Scientist: The target is flavoredoxin: MELKEISPEAIMDNIFKLIGKDWMLVTAGTDVSFNTMTAAWGGLGVLWDKKICFCVIRPTRYTYTFMEKHEGFTLSFFEEQYRGALTYCGTKSGKDVDKIAQTGLTPVFDNGIIYFSEARLVIVCRKIGSSA

The starting minibinder is: SSFTVFFFEFGSSPKSGARLAVTGPAPEDQEEADEFLSAFESVVREVAKEEDQEEVDEFLSAFESLVREAVREAEEGKGEPQLSFAFQLPPPQ

Predicted structure:
Amino acid sequence: MELKEISPEAIMDNIFKLIGKDWMLVTAGTDVSFNTMTAAWGGLGVLWDKKICFCVIRPTRYTYTFMEKHEGFTLSFFEEQYRGALTYCGTKSGKDVDKIAQTGLTPVFDNGIIYFSEARLVIVCRKIGSSA
Amino acid sequence: SSFTVFFFEFGSSPKSGARLAVTGPAPEDQEEADEFLSAFESVVREVAKEEDQEEVDEFLSAFESLVREAVREAEEGKGEPQLSFAFQLPPPQ
């Protein structure tokens, strides 16, 4: 299935299911060095003139260092058949294992954006703030 | 701090207002809630530094109230320790 660009207003998913139950992969980096992890703690909404999402990350996670260094991010969402891959990415560190080899997910690099072709929805976003 | 809160933008909205759907594990107690709320507030104030700060205060107060209620319910054993809520402020007229 080929992904097509849509407007944010075309996202019809229930947010509590999309993030809280289906989970997401948060991916940051470049085509030569990127990292991904599973996140289920966050939210989606509007803050005044911005459509935003947020997520909560422990600073001990390997992906954290990529999130500090990079401005561009993707949030990738998947159908149920990929649940095992999301569990793996949420419990293992990209520092210790090759998550791509172990899950069989296919990274796609396009105009500085890295996402996974198996995703059913990808939100392309940029970091606007962070705090511990 | 045990967590870092990251905010991302993926589009613009021509009409102001604030609304947010939140999901995830509830903080386990009031100390963890304090850490989470402090981190969340810090980012929101930075992201919304050009907005009416009274509106930002109202947004953060509503968020804190919902988070603390979720923590209290979990401590009382009335449900799983989970955040699952949405809230909004009216858009400016």
């Amino acid at each position: 299935m080929e992904l097509k660009e849509i407007s944010p207003e075309a996202i019809m998913d229930n947010i509590f299911k999309l993030i809280g139950k289906d989970w997401m992969l948060v991916t940051a980096g470049t085509d030569v060095s990127f990292n991904t992890m599973t996140a289920a703690w966050g939210g989606l909404g509007v803050l005044w003139d911005k459509k935003i999402c947020f997520c909560v990350i422990r600073p001990t996670r390997y992906t954290y260092t990529f999130m500090e260094k990079h401005e561009g991010f993707t949030l990738s969402f998947f159908e149920e058949q990929y649940r095992g891959a999301l569990t793996y990415c949420g419990t293992k560190s990209g520092k210790d294992v090759d998550k791509i080899a172990q899950t069989g997910l296919t990274p796609v690099f396009d105009n500085g954006i890295i996402y996974f072709s198996e995703a059913r929805l990808v939100i392309v976003c940029r970091k606007i703030g962070s705090s511990a | 701090s045990s967590f870092t809160v990251f905010f991302f933008e993926f589009g613009s909205s021509p009409k102001s207002g604030a609304r947010l759907a939140v999901t995830g594990p509830a903080p386990e107690d009031q100390e963890e809630a304090d850490e989470f709320l402090s981190a969340f507030e810090s980012v929101v104030r930075e992201v919304a530094k050009e907005e009416d700060q009274e509106e930002v205060d109202e947004f953060l107060s509503a968020f804190e109230s919902l988070v603390r209620e979720a923590v209290r319910e979990a401590e009382e054993g009335k449900g799983e320790p989970q955040l699952s809520f949405a809230f909004q402020l009216p858009p400016p007229q």

Colleague: All structures and binding outcomes here are computed, not measured.

Scientist: The first design edits the binder: F to I at position 8, E to F at 9 and E to Q at 51. On the target, F8 nestles among C55, M67 and F73, E9 forms a salt bridge with R126, and E51 touches W48. Does predicted binding go down?

Colleague: Yes, sharply. Binder I8 loses target C55 and M67, and F9 cannot form the salt bridge. Either loss could contribute.

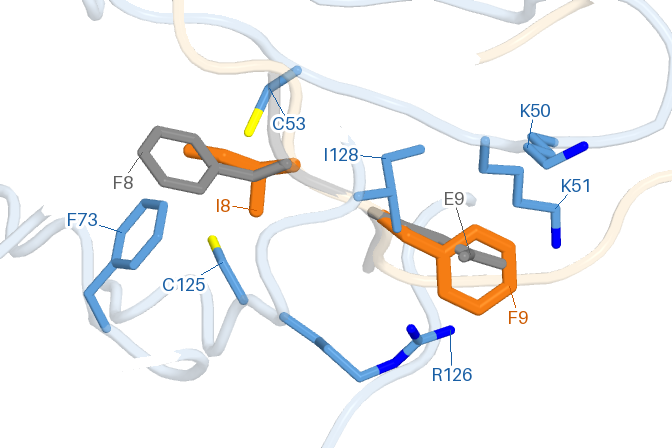
F to I at 8 and E to F at 9, old side chains gray and new orange, with target residues including F73 and R126 blue. Each close-up shows one of several predicted models, with close polar atoms joined by dashes; only those that persist from model to model count as bonds in the text.

Scientist: Next come F to Y at position 8, V to N at 22 and V to N at 43. The valines touch target F54 and G129 to S131, respectively. Does this sacrifice binding strength?

Colleague: Yes, much predicted strength is lost, and no reliable pose emerges. Making three greasy contacts more polar may be responsible.

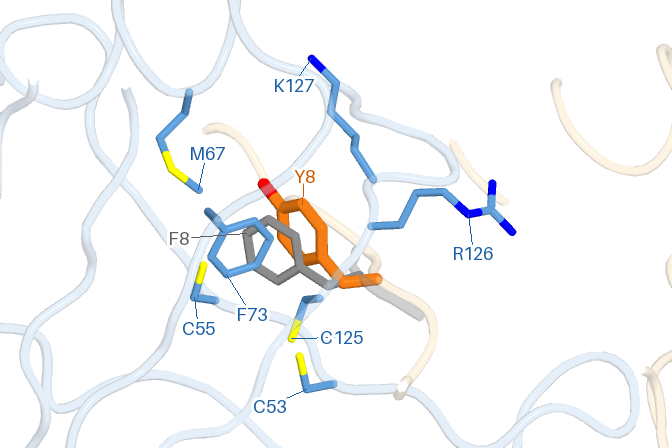
F to Y at 8, with target C55, M67 and F73.

Scientist: Tell me if F to W at position 7, F to L at 10, F to K at 40 and F to H at 85 compromise binding. Binder F7 and F40 meet target F54, F10 meets L44 and I123, and F85 grazes F16.

Colleague: Yes, predicted binding is badly compromised. The binder's placement is uncertain, so contacts cannot explain why.

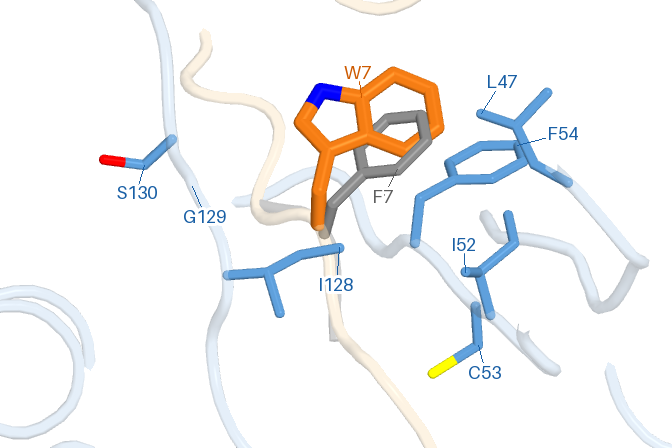
F to W at 7, with target L47, I52 and F54.

Scientist: Take S to N at position 2, S to K at 12, Q to R at 82 and S to E at 84. Binder S2 grazes target R58, S12's backbone bonds to K51, Q82 has no steady partner, and S84 grazes F16. Does predicted binding fall?

Colleague: No, it rises, and this becomes the template for further edits. Binder E84 rests against target F16, while K12 keeps the backbone bond despite nearing positively charged R126. No single cause stands out.

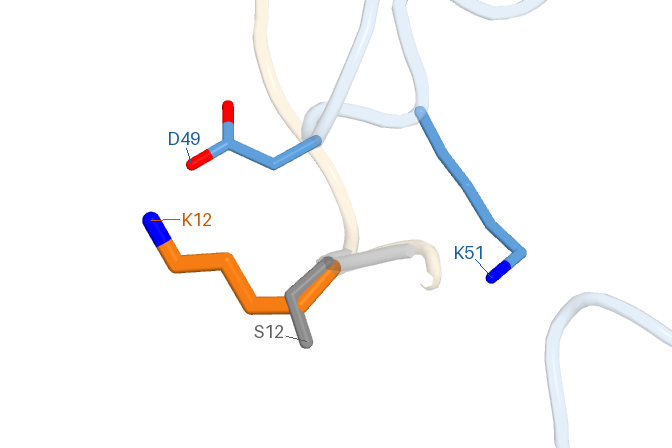
S to K at 12, with target D49 and K51.

Scientist: Do K to N at position 15, R to L at 19 and F to Y at 85 sacrifice strength? The originals touch target W48, V46 and, lightly, F16.

Colleague: Yes, predicted strength drops steeply. Binder N15 only brushes target W48, and L19 keeps its backbone bond to V46 but loses the packing, which may matter.

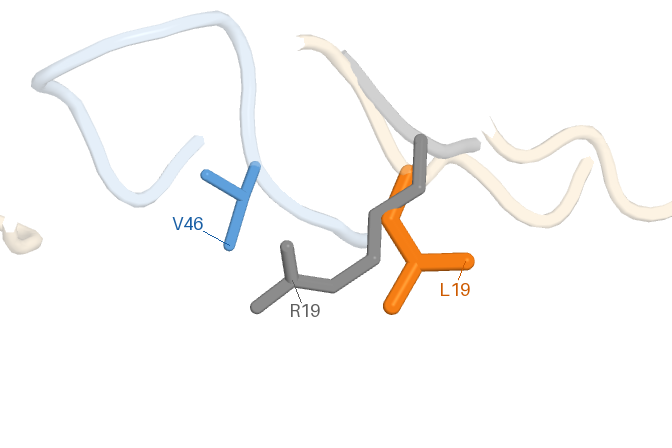
R to L at 19, with target V46.

Scientist: Tell me if F to I at position 8, A to I at 21 and F to Y at 36 compromise binding. Binder F8 fills its pocket, A21 touches target I15, and F36 touches W41 and V56.

Colleague: Yes, severely in the prediction. Binder I21 adds target F16, but Y36 loses W41 and I8 again loses C55 and M67. Isoleucine probably underfills that pocket.

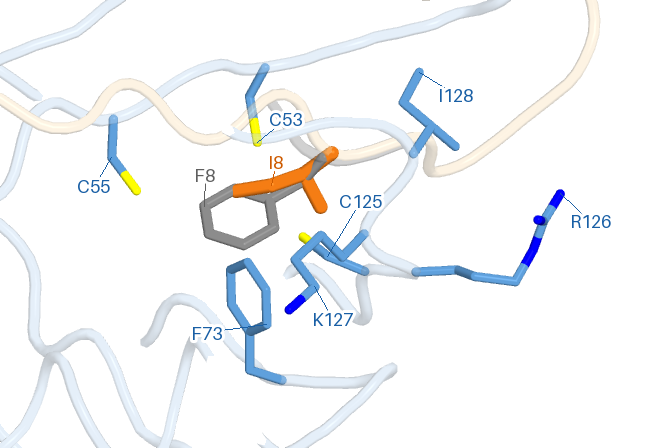
F to I at 8, with target C53, F73 and C125.

Scientist: Now F to V at position 3, F to A at 6 and G to K at 11. Binder F3 touches target W41, F6 touches I57, Y64 and M67, and G11 pairs with K51's backbone. Does predicted binding go down?

Colleague: Yes, far down, with no dependable pose. Removing two rings plausibly strips away hydrophobic packing.

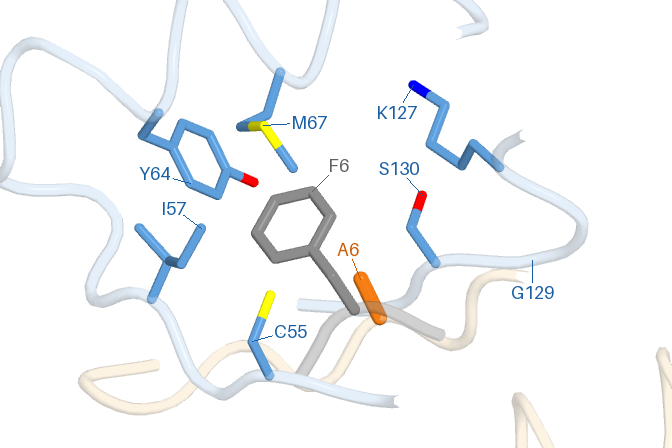
F to A at 6, with target I57, Y64 and M67.

Scientist: Do F to H at position 10, R to K at 19, F to Y at 40 and A to K at 48 cost strength? Binder F10 sits among target P8, L44 and I123; the others touch V46, F54 and W48.

Colleague: Yes, the predicted cost is large. Binder K48 gains a salt bridge to target D49, but H10 leaves the pocket and loses its backbone bond. Histidine may be too polar there.

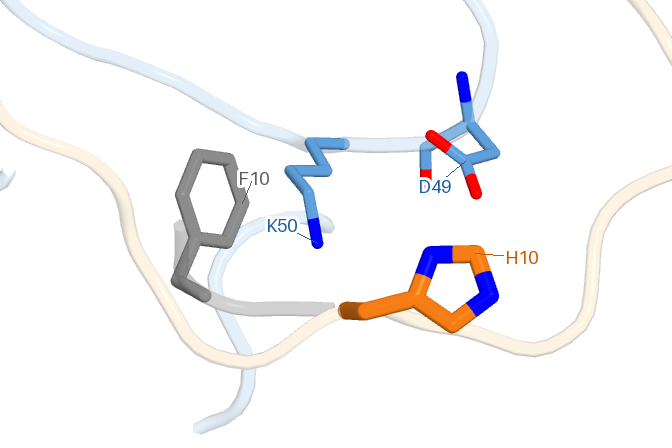
F to H at 10, with target D49 and K50 and the old binder overlaid on the new pose.

Scientist: Tell me if E to G at position 32, V to I at 47, F to K at 59 and E to L at 84 compromise binding. Binder E32 pairs with target R58; the others touch I128, L47 and F16.

Colleague: Yes, predicted binding suffers greatly. With the pose unresolved, I can only suspect the removed salt bridge or the charge replacing a ring.

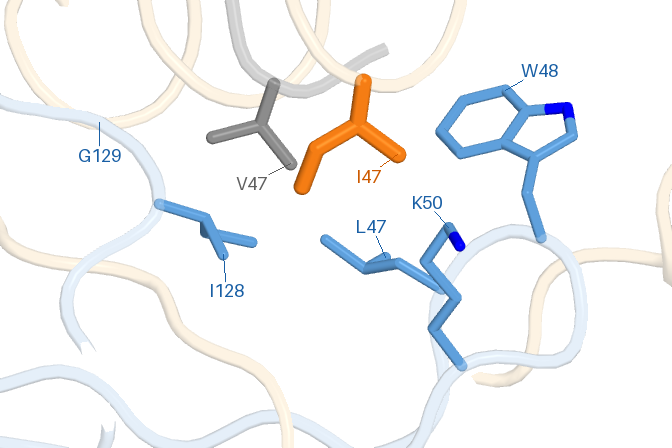
V to I at 47, with target W48 and I128.

Scientist: Consider V to N at position 5, R to K at 19, L to Y at 20 and F to K at 36. The originals contact target S131, V46, L44 and W41, respectively. Does predicted binding drop?

Colleague: Yes, heavily, and the binder cannot be placed reliably. Polar groups at hydrophobic positions 20 and 36 are possible causes.

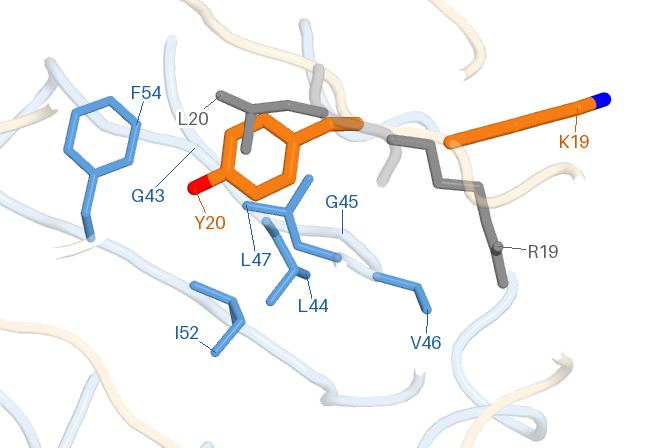
L to Y at 20 and R to K at 19, with target L44, V46 and F54.

Scientist: Do R to H at position 19, E to A at 46, A to L at 48 and F to M at 85 sacrifice strength? Binder R19 and A48 touch target V46 and W48; E46 and F85 only skim the surface.

Colleague: No, predicted strength is about preserved, and the template stays. Binder H19 keeps the backbone bond and L48 still meets target W48, which may suffice.

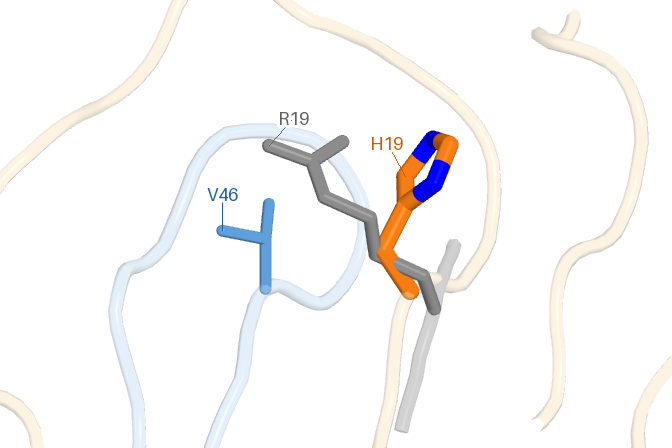
R to H at 19, with target V46.

Scientist: Tell me if F to L at position 6, F to Y at 10, E to R at 46 and E to Q at 55 compromise binding. Binder F6 touches target M67, F10 touches I123, E46 grazes S130, and E55 hydrogen-bonds to W48.

Colleague: No, predicted binding is essentially intact, with no change of template. Binder Y10 retains the ring's contacts, L6 still reaches target M67, Q55 keeps its bond, and R46 bonds to S130's backbone. The packing seems adequately conserved.

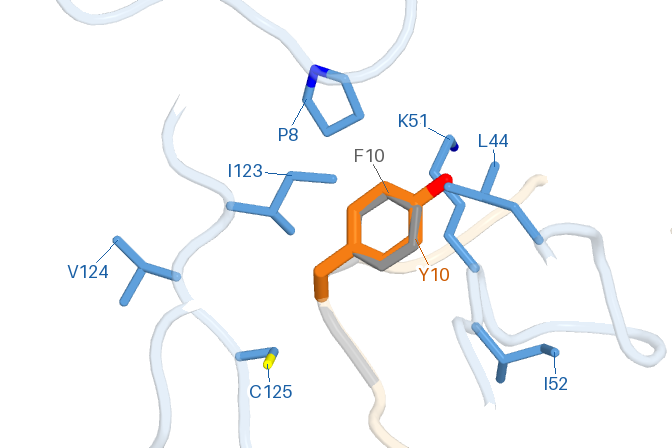
F to Y at 10, with target P8, L44 and I123.

Scientist: Next are F to Q at position 8, F to I at 10 and E to P at 46. Both rings touch target C125, and binder E46 brushes S130. Does predicted binding go down?

Colleague: Yes, greatly. Binder Q8 gains hydrogen bonds but loses target M67, I10 loses L44 and I123, and E9 loses its bonds to R126. Both pockets are probably underfilled, and proline may disturb the binder's helix.

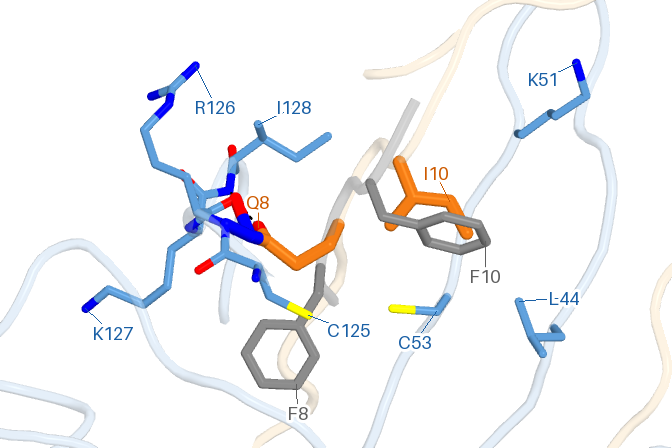
F to Q at 8 and F to I at 10, with target L44, C125 and R126.

Scientist: Do F to Y at position 8, K to L at 12, E to D at 32 and F to L at 59 sacrifice strength? The originals contact target F73, K51, R58 and L47, respectively.

Colleague: Yes, predicted strength declines. Binder Y8 keeps most pocket contacts, but D32 loses the salt bridge to target R58, perhaps because aspartate is shorter.

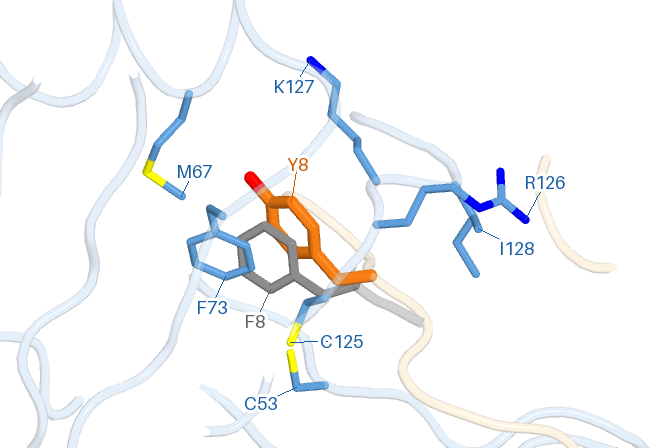
F to Y at 8, with target M67, F73 and C125.

Scientist: Tell me if F to Y at position 8 compromises binding alongside K to L at 15 and A to F at 18. Binder K15 and A18 both touch target W48.

Colleague: Yes, the predicted loss is large. Binder Y8 sits much as before, but L15 slips off target W48 and G17 loses its backbone bond there, suggesting a disturbed binder loop.

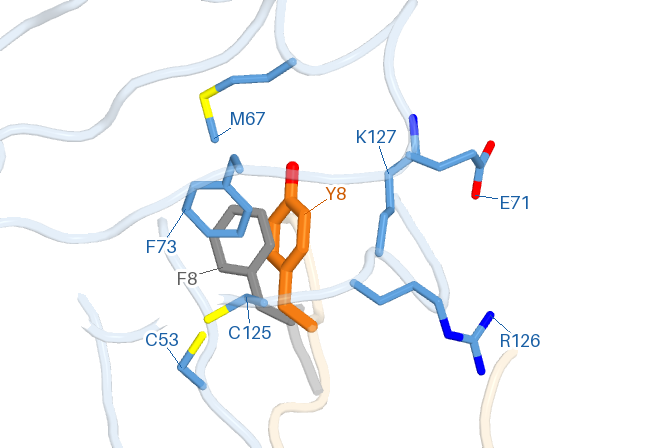
F to Y at 8, with target M67, E71 and F73.

Scientist: Take F to Y at position 6, E to I at 9 and F to V at 40, which contact target M67, R126 and F54, respectively. Does predicted binding fall?

Colleague: Yes, steeply. Binder Y6 gains a hydrogen bond to target E68, but I9 lacks the salt bridge and V40 no longer reaches F54. Those losses may outweigh the gain.

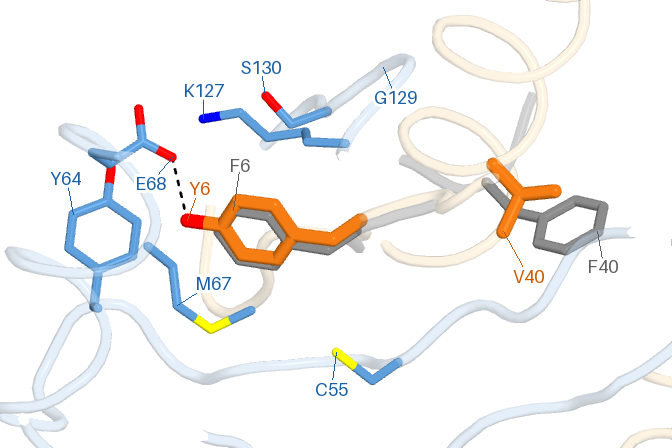
F to Y at 6 and F to V at 40, with target Y64, M67 and E68.

Scientist: Do F to Y at position 3, F to M at 6 and A to L at 48 sacrifice strength? Binder F3 touches target W41 and V56, F6 touches Y64 and M67, and A48 touches W48.

Colleague: No, predicted strength improves, making this the template. Binder Y3 keeps both those contacts, M6 settles against target C55, M67 and F73, and L48 adds L47. Flexible methionine may fit better, though no design isolates it.

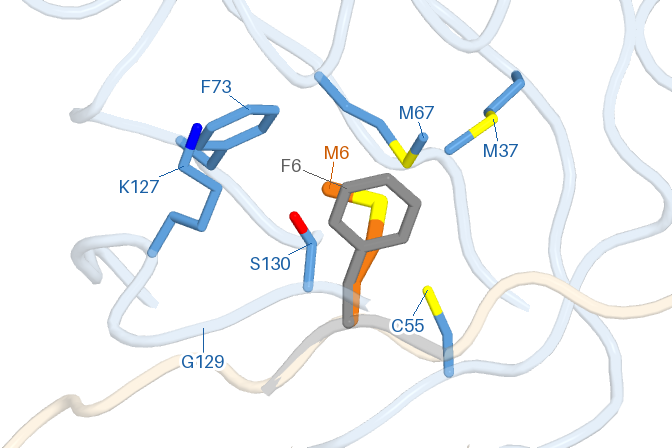
F to M at 6, with target C55, M67 and F73.

Scientist: Tell me if F to L at position 8, G to I at 24 and V to H at 43 compromise binding. Binder F8 now also reaches target V26 and L75, G24 grazes W41, and V43 lies against G129 to S131.

Colleague: Yes, predicted binding is far weaker, with no trustworthy pose. Leucine may underfill the pocket, or the larger residues may crowd the interface.

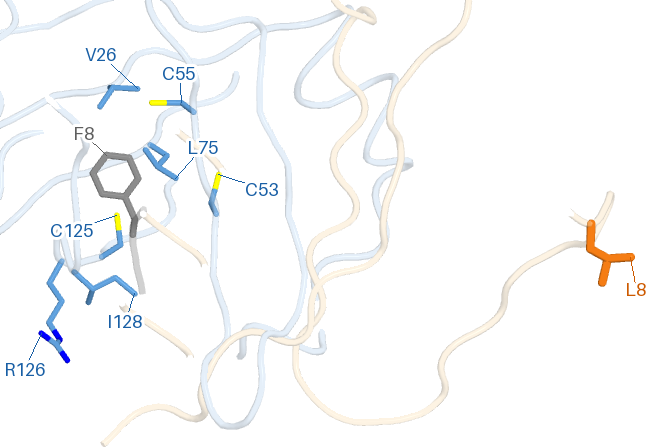
F to L at 8, overlaid on the earlier design's pose, with target V26, C55 and L75.

Scientist: Consider E to Y at position 9, R to L at 19, L to F at 20 and F to M at 36. The originals contact target R126, V46, F54 and V56, respectively. Does predicted binding go down?

Colleague: Yes, it does. Binder F20 touches more of the target, but Y9 loses the salt bridge and M36 loses V56. The extra packing apparently fails to compensate.

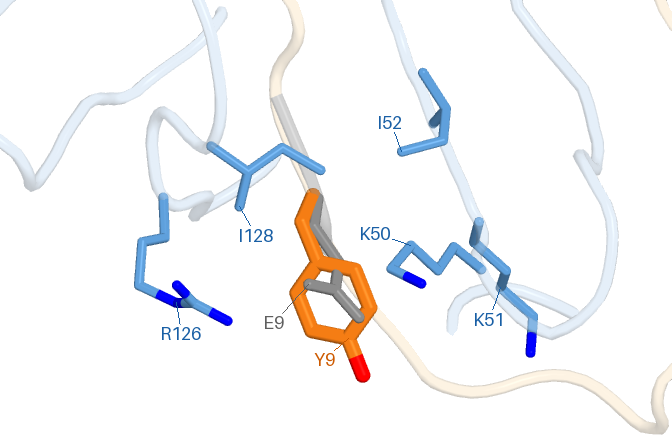
E to Y at 9, with target K50, I52 and R126.

Scientist: Which design is best overall?

Colleague: The predictions favor the template carrying N2, K12, R82 and E84, plus Y3, M6 and L48: SNYTVMFFEFGKSPKSGARLAVTGPAPEDQEEADEFLSAFESVVREVLKEEDQEEVDEFLSAFESLVREAVREAEEGKGEPRLEFAFQLPPPQ

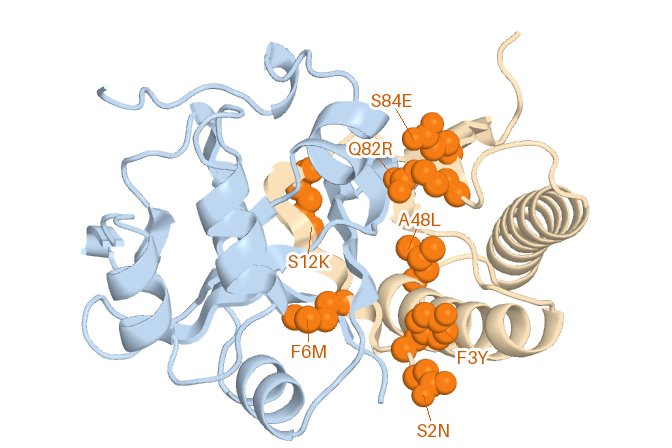
The final complex, target pale blue and binder pale orange, with side chains changed from the start as orange spheres.

Scientist: What does this target want from a binder?

Colleague: The predictions favor binder strands that pair with the target's backbone and fill its hydrophobic pockets. That means phenylalanine at 8, phenylalanine or tyrosine at 10, and a hydrophobic residue such as methionine at 6. They also favor glutamates at 9 and 32, facing target R126 and R58, and nonpolar side chains at 7, 20, 36, 40 and 48, covering target W41, L47, W48 and F54.

They disfavor shrinking binder F8 or F10, removing those salt bridges, and putting charges on hydrophobic contacts. Because the edits come in groups, each preference remains an inference.